Target, a zinc-ribbon domain-containing protein: MNEIKDKILKALYLLENEKEKFSDEKFLKYCETVKTNIIKAFKERNLTKDEAKPLLNRVNKLLDLSEKKTITYEEDTKICPNCSTKNRANANFCRKCGHSLK

Starting nanobody: QVQLQESGGGLVQAGGSLRLSCAASGSTSSIARMGWYRQAPGKEREFVAGINLFDDTKYADSVKGRFTISRDNDTVYLQMNSLKPEDTAVYYCAASRRYYGYGADYIDYWGQGTQVTVSS

Structure prediction before any mutation:
Amino acid sequence: MNEIKDKILKALYLLENEKEKFSDEKFLKYCETVKTNIIKAFKERNLTKDEAKPLLNRVNKLLDLSEKKTITYEEDTKICPNCSTKNRANANFCRKCGHSLK
Amino acid sequence: QVQLQESGGGLVQAGGSLRLSCAASGSTSSIARMGWYRQAPGKEREFVAGINLFDDTKYADSVKGRFTISRDNDTVYLQMNSLKPEDTAVYYCAASRRYYGYGADYIDYWGQGTQVTVSS
Repeated sequence: MNEIKDKILKALYLLENEKEKFSDEKFLKYCETVKTNIIKAFKERNLTKDEAKPLLNRVNKLLDLSEKKTITYEEDTKICPNCSTKNRANANFCRKCGHSLK
Repeated sequence: QVQLQESGGGLVQAGGSLRLSCAASGSTSSIARMGWYRQAPGKEREFVAGINLFDDTKYADSVKGRFTISRDNDTVYLQMNSLKPEDTAVYYCAASRRYYGYGADYIDYWGQGTQVTVSS
């Protein structure tokens, strides 16, 4: 439905352009909420695949940037031997490819 | 909260087939990917196969051409053909709220595991 898509677009615009109005915790919570709403809308056929994929990519990009920021500030990280992605020192699986890091 | 229930494991002769099932229940509307991992004794847990809400699939090289992942709503299946003793492991269903990304940090829910044993 157009109304559901419009609400999602408005929320994404806010998160992408006015991030500084949110605490780090609130920002992540709203990103997760928007992600959940996109997935639900697709499963309920209120969004098509062609509509849902770009919206999911946008919110996942916001979540990935927050993840990269956390990793960048940590002193101990480890590199996935399969895809060279940086991971938390205590990660058991690569965040990108799922390769074991134990 | 999401609960994952695996079934279909067991003992099978080499060259045989098994079909694993994983039913997700609870707050499943947020699940964007489901898949299977396995862990053999003394080895690390490894990715086997995954499927997202758009039915895009991904397989580990070791199972390509023998295993097929499929989905029916919140239930995911793993058809395992041409089984080898090397496929013996505990198989875990996994679910993620992220559309992309395959790491333990991106898996939000794990099942309890089902044993698959392939005898010579």

The site lay mainly on the target's helices, where nonpolar I39, F42 and L56 sat among lysines, with acidic residues nearby. The nanobody reached it with all three CDR loops and some framework residues. All structures and effects on binding here were computed, and none was tested experimentally.

Residues are numbered sequentially along each chain, not by an antibody scheme. Every change was in the nanobody, and each candidate was built on and compared with the baseline, the best design so far.

## Candidate 1

F54Q+Y106Q was predicted to be harmful. In CDR2, F54 had rested against target F42, K49, A52, K53 and L56, while Y106 in CDR3 had touched target E67 and R95. The candidate could not be placed reliably. Polar glutamine probably replaced these broad rings poorly, though the two effects could not be separated.

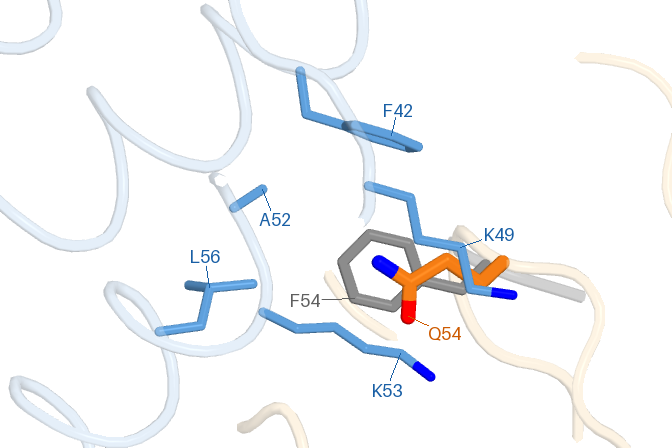
F54Q laid onto the earlier pose beside target F42, K49, A52, K53 and L56, with the old side chain gray, the new one orange and target residues blue. In every panel, a dashed line is a polar contact in that particular model; some don't hold up in repeat predictions, and the text doesn't count them.

## Candidate 2

T28R+S30T left computed binding about level. In CDR1, residue 28 kept its hydrogen bond to target K43, a backbone contact that needed no particular side chain. T30 leaned on target T36, which serine had only grazed, and nanobody Y99 reached target N57. Neither change was kept.

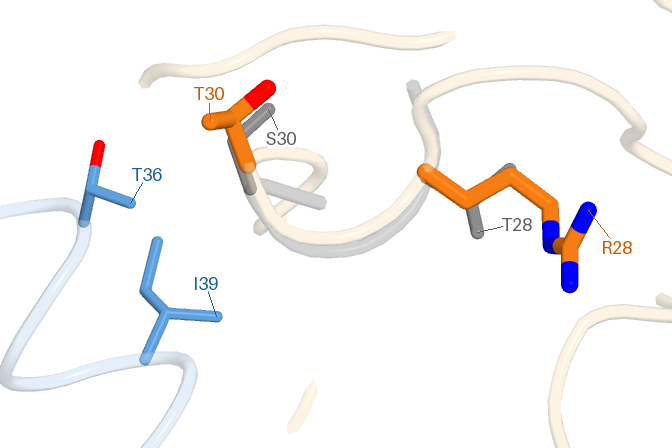
T28R+S30T with target T36 and I39.

## Candidate 3

A32V was predicted to be harmless but no help. Valine met target I39 just as alanine had, so the extra bulk in CDR1 found no new partner. The starting design remained the baseline.

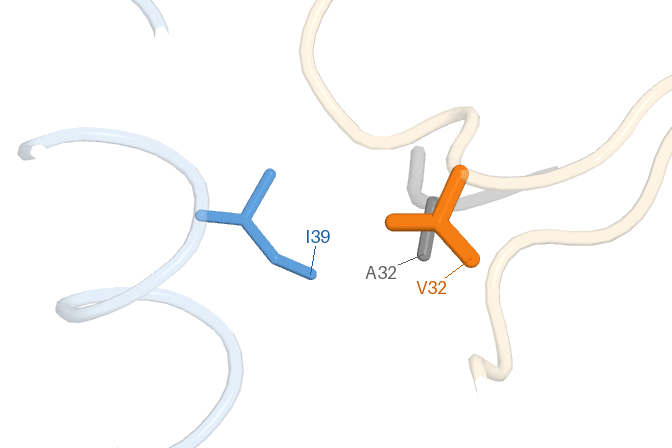
A32V with target I39.

## Candidate 4

With A32L+Y100W, the modelled interaction got stronger. L32 still lay against target I39, while W100 in CDR3 made no lasting contact where tyrosine had brushed target N60.

The nanobody also shifted. T28 and I31 lost their backbone bonds to target K43, but Y99 reached target N57. Nanobody R98 left the like-charged target K35 and now formed salt bridges with D64 and E67. That better charge pairing may explain the gain, which could not be assigned to either change alone. Both entered the baseline.

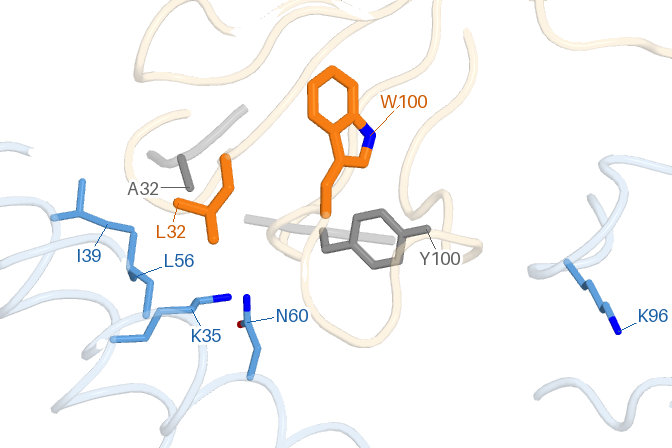
A32L+Y100W with target K35, I39, L56, N60 and K96.

## Candidate 5

L53N+F54L brought a large predicted loss. These CDR2 neighbors had covered nonpolar surface, L53 at target I39 and F54 at the patch around F42 and L56. No dependable pose emerged, plausibly because one side chain became polar while the other lost its ring.

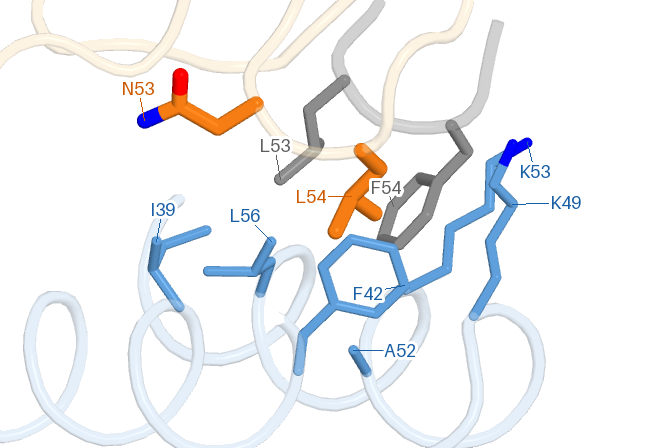
L53N+F54L with target I39, F42, K49, A52, K53 and L56.

## Candidate 6

Computed binding went down with S30I. The CDR1 serine had only skimmed target K35, and the new model was too uncertain to show where isoleucine went. So slight an original contact did not explain the loss.

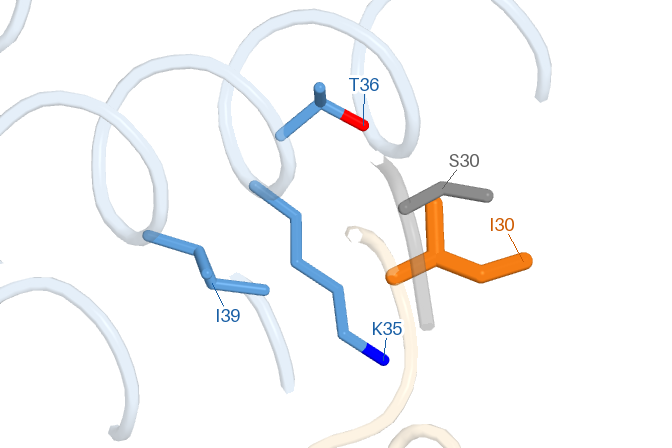
S30I with target K35, T36 and I39.

## Candidate 7

L53Y+D105E was inferior by the score. L53 had touched target I39, and D105 in CDR3 had lain against target K96. The candidate's placement was uncertain. Tyrosine may have been too bulky, or the longer glutamate may have fitted badly despite keeping the charge.

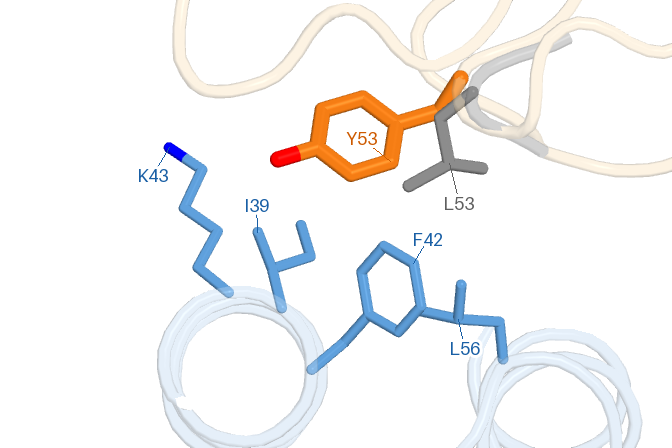
L53Y with target I39, F42, K43 and L56.

## Candidate 8

R98S+Y106D weakened the modelled interaction. In CDR3, R98 had lain along target N60, L63 and D64, with salt bridges to D64 and E67. Y106 had hydrogen-bonded to target D64 and R95. No convincing complex formed in the model. Removing a positive charge and adding a negative one near these acids was a likely cause.

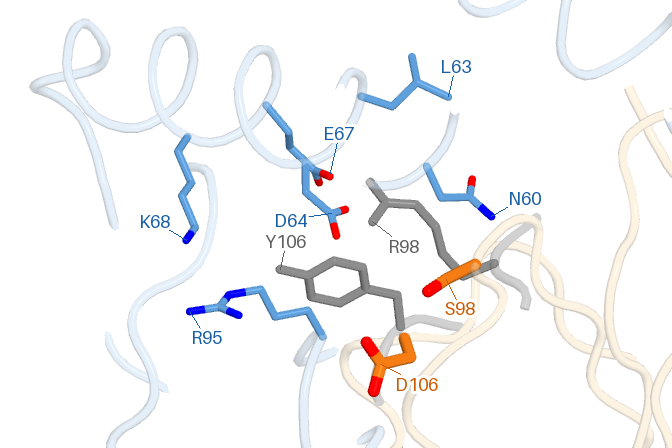
R98S+Y106D with target N60, L63, D64, E67, K68 and R95.

## Candidate 9

Computed binding fell sharply with F54I+R98T, and the pose was left unresolved. Isoleucine lacked the flat ring that had covered target F42 and L56, and short, neutral threonine could not form salt bridges with target D64 and E67. Either could have driven the loss.

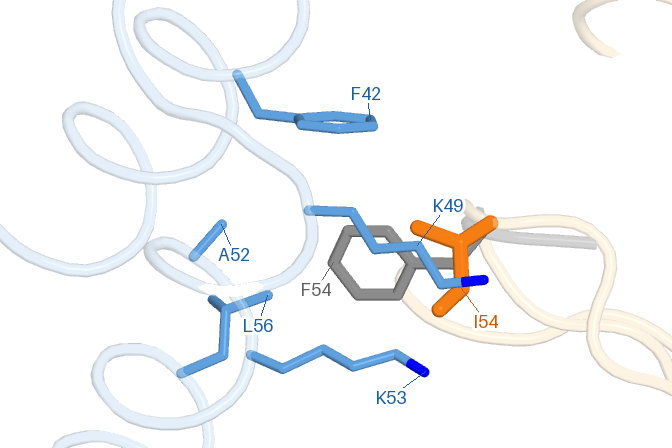
F54I laid onto the earlier pose beside target F42, K49, A52, K53 and L56.

## Candidate 10

F54M was a predicted loss and gave no trustworthy pose. This single change isolated position 54, and flexible methionine fell short despite being nonpolar. Together with the earlier replacements, it suggested that target F42, A52, L56 and the carbon chains of K49 and K53 favored a rigid aromatic ring.

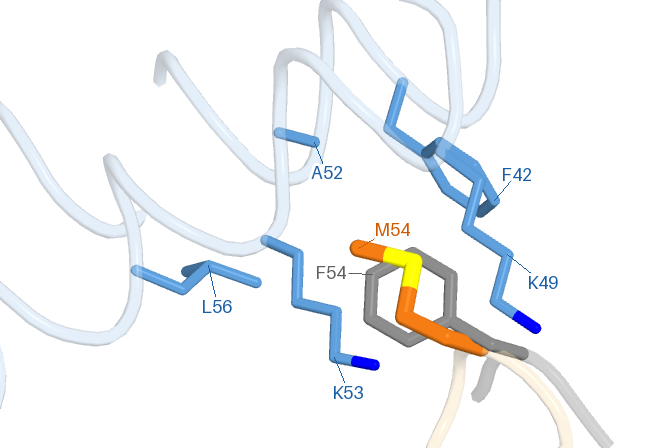
F54M with target F42, K49, A52, K53 and L56.

## Candidate 11

Computed binding went up with L53I+W100S. Isoleucine kept position 53 nonpolar but met target F42, where leucine had met I39. Small, polar S100 hydrogen-bonded to target N60, whereas tryptophan had found no stable partner. Framework E44 also touched target H99. Better fit at either changed position could have contributed, and the pair became the new baseline.

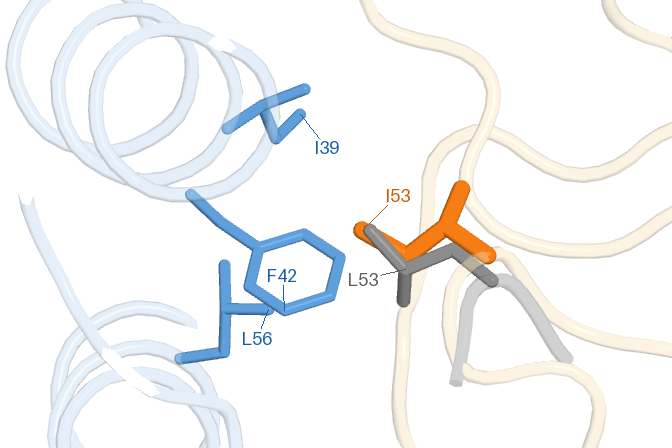
L53I with target I39, F42 and L56.

## Candidate 12

I53D+R97S was predicted to be very harmful, and its binding mode could not be established. Aspartate put a charge where isoleucine had met nonpolar target F42. In CDR3, R97 had formed a salt bridge with target E32 and a backbone bond to K35, despite the latter's like charge. Serine could not supply that bridge, so both changes were plausible culprits.

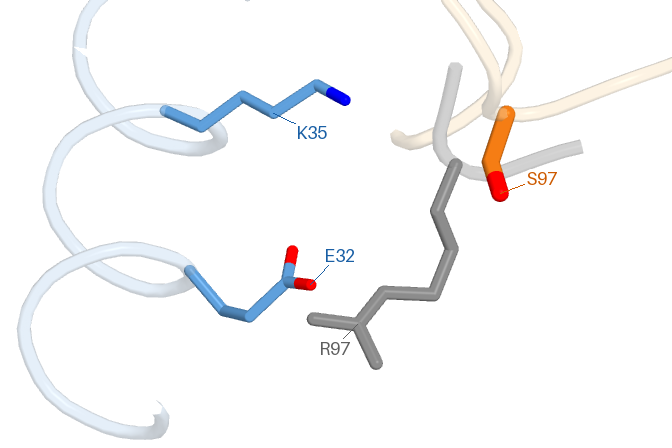
R97S with target E32 and K35.

## Candidate 13

The modelled interaction got weaker with R98L. Arginine had hydrogen-bonded to target N60 and paired with D64 and E67. Leucine made only packing contacts, with target N60, L65 and S66, in a shifted pose. Nanobody Y99 gained a hydrogen bond to target N57, but R97 lost its bridge to target E32. The charge at position 98 seemed to help hold CDR3 in place.

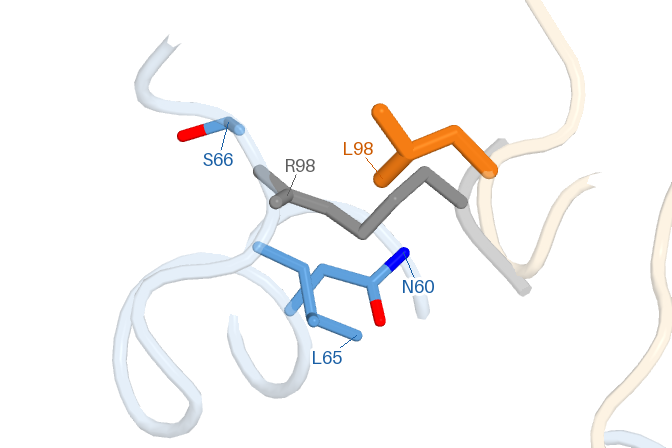
R98L with target N60, L65 and S66, the old nanobody laid onto the new pose.

## Candidate 14

R98F was far inferior by the score. The ring still touched target N60 and L63, but the hydrogen bonds to N60 and the salt bridges to D64 and E67 were gone. As with leucine, nonpolar contact apparently could not replace arginine's polar interactions.

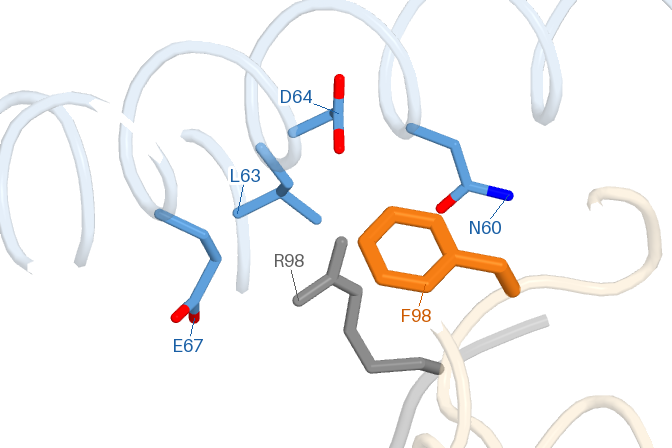
R98F with target N60, L63, D64 and E67.

## Candidate 15

Y102N was predicted to be helpful. Neither tyrosine nor asparagine at this CDR3 position held a consistent contact with the target, and framework E44 and R45 lost their contacts with target H99 and F93. The contacts did not explain the gain, though an effect on loop shape was possible. N102 joined the baseline.

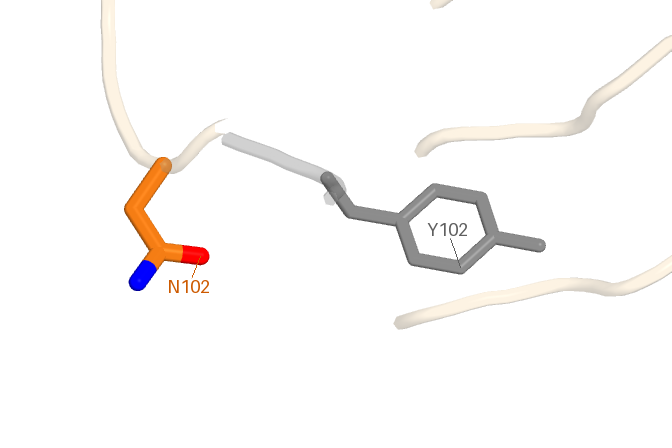
Y102N, with the old nanobody laid onto the new pose and no target residue near enough to draw.

## Candidate 16

L32F+I53M made the modelled interaction much weaker. L32 had nestled among target K35, I39 and L56, and I53 had rested on target F42. The candidate had no reliable placement. Both replacements were nonpolar, so the trouble may have been shape, with phenylalanine too large or methionine too flexible.

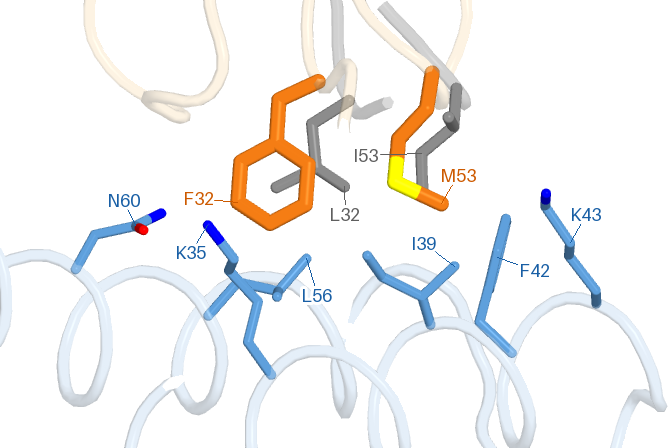
L32F+I53M with target K35, I39, F42, K43, L56 and N60.

## What the predictions favored

The best design was candidate 15: QVQLQESGGGLVQAGGSLRLSCAASGSTSSILRMGWYRQAPGKEREFVAGINIFDDTKYADSVKGRFTISRDNDTVYLQMNSLKPEDTAVYYCAASRRYSGNGADYIDYWGQGTQVTVSS

It differed from the start by A32L+L53I+Y100S+Y102N. Its predicted binding was far stronger, and its interface was modelled with confidence.

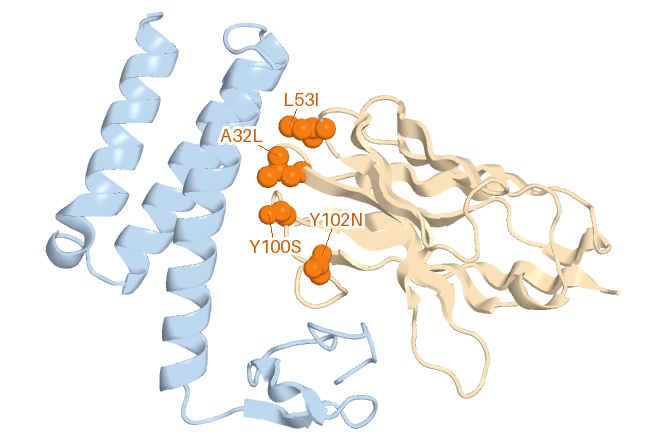
The final complex, with the target pale blue, the nanobody pale orange and the side chains that differ from the start as orange spheres.

The predictions favored a nonpolar cluster on the nanobody: leucine at 32 against target I39 and L56, isoleucine at 53 against target F42, and phenylalanine at 54 across the patch from F42 to L56. Beside it, nanobody Y99 lay on target K53, L56 and N57.

Around that cluster they favored matched polar partners. Nanobody R98 paired with target D64 and E67, R97 with target E32, and D56 with target K53, while S100 hydrogen-bonded to target N60. Away from direct contact, asparagine was preferred to tyrosine at 102.

The clearest things to avoid were replacing F54 or R98, each predicted to be harmful even as a single change, and isoleucine at 30. Polar residues, tyrosine or methionine at 53, phenylalanine at 32 and removal of R97 also appeared in predicted losses, but only alongside other changes, so those warnings were less certain.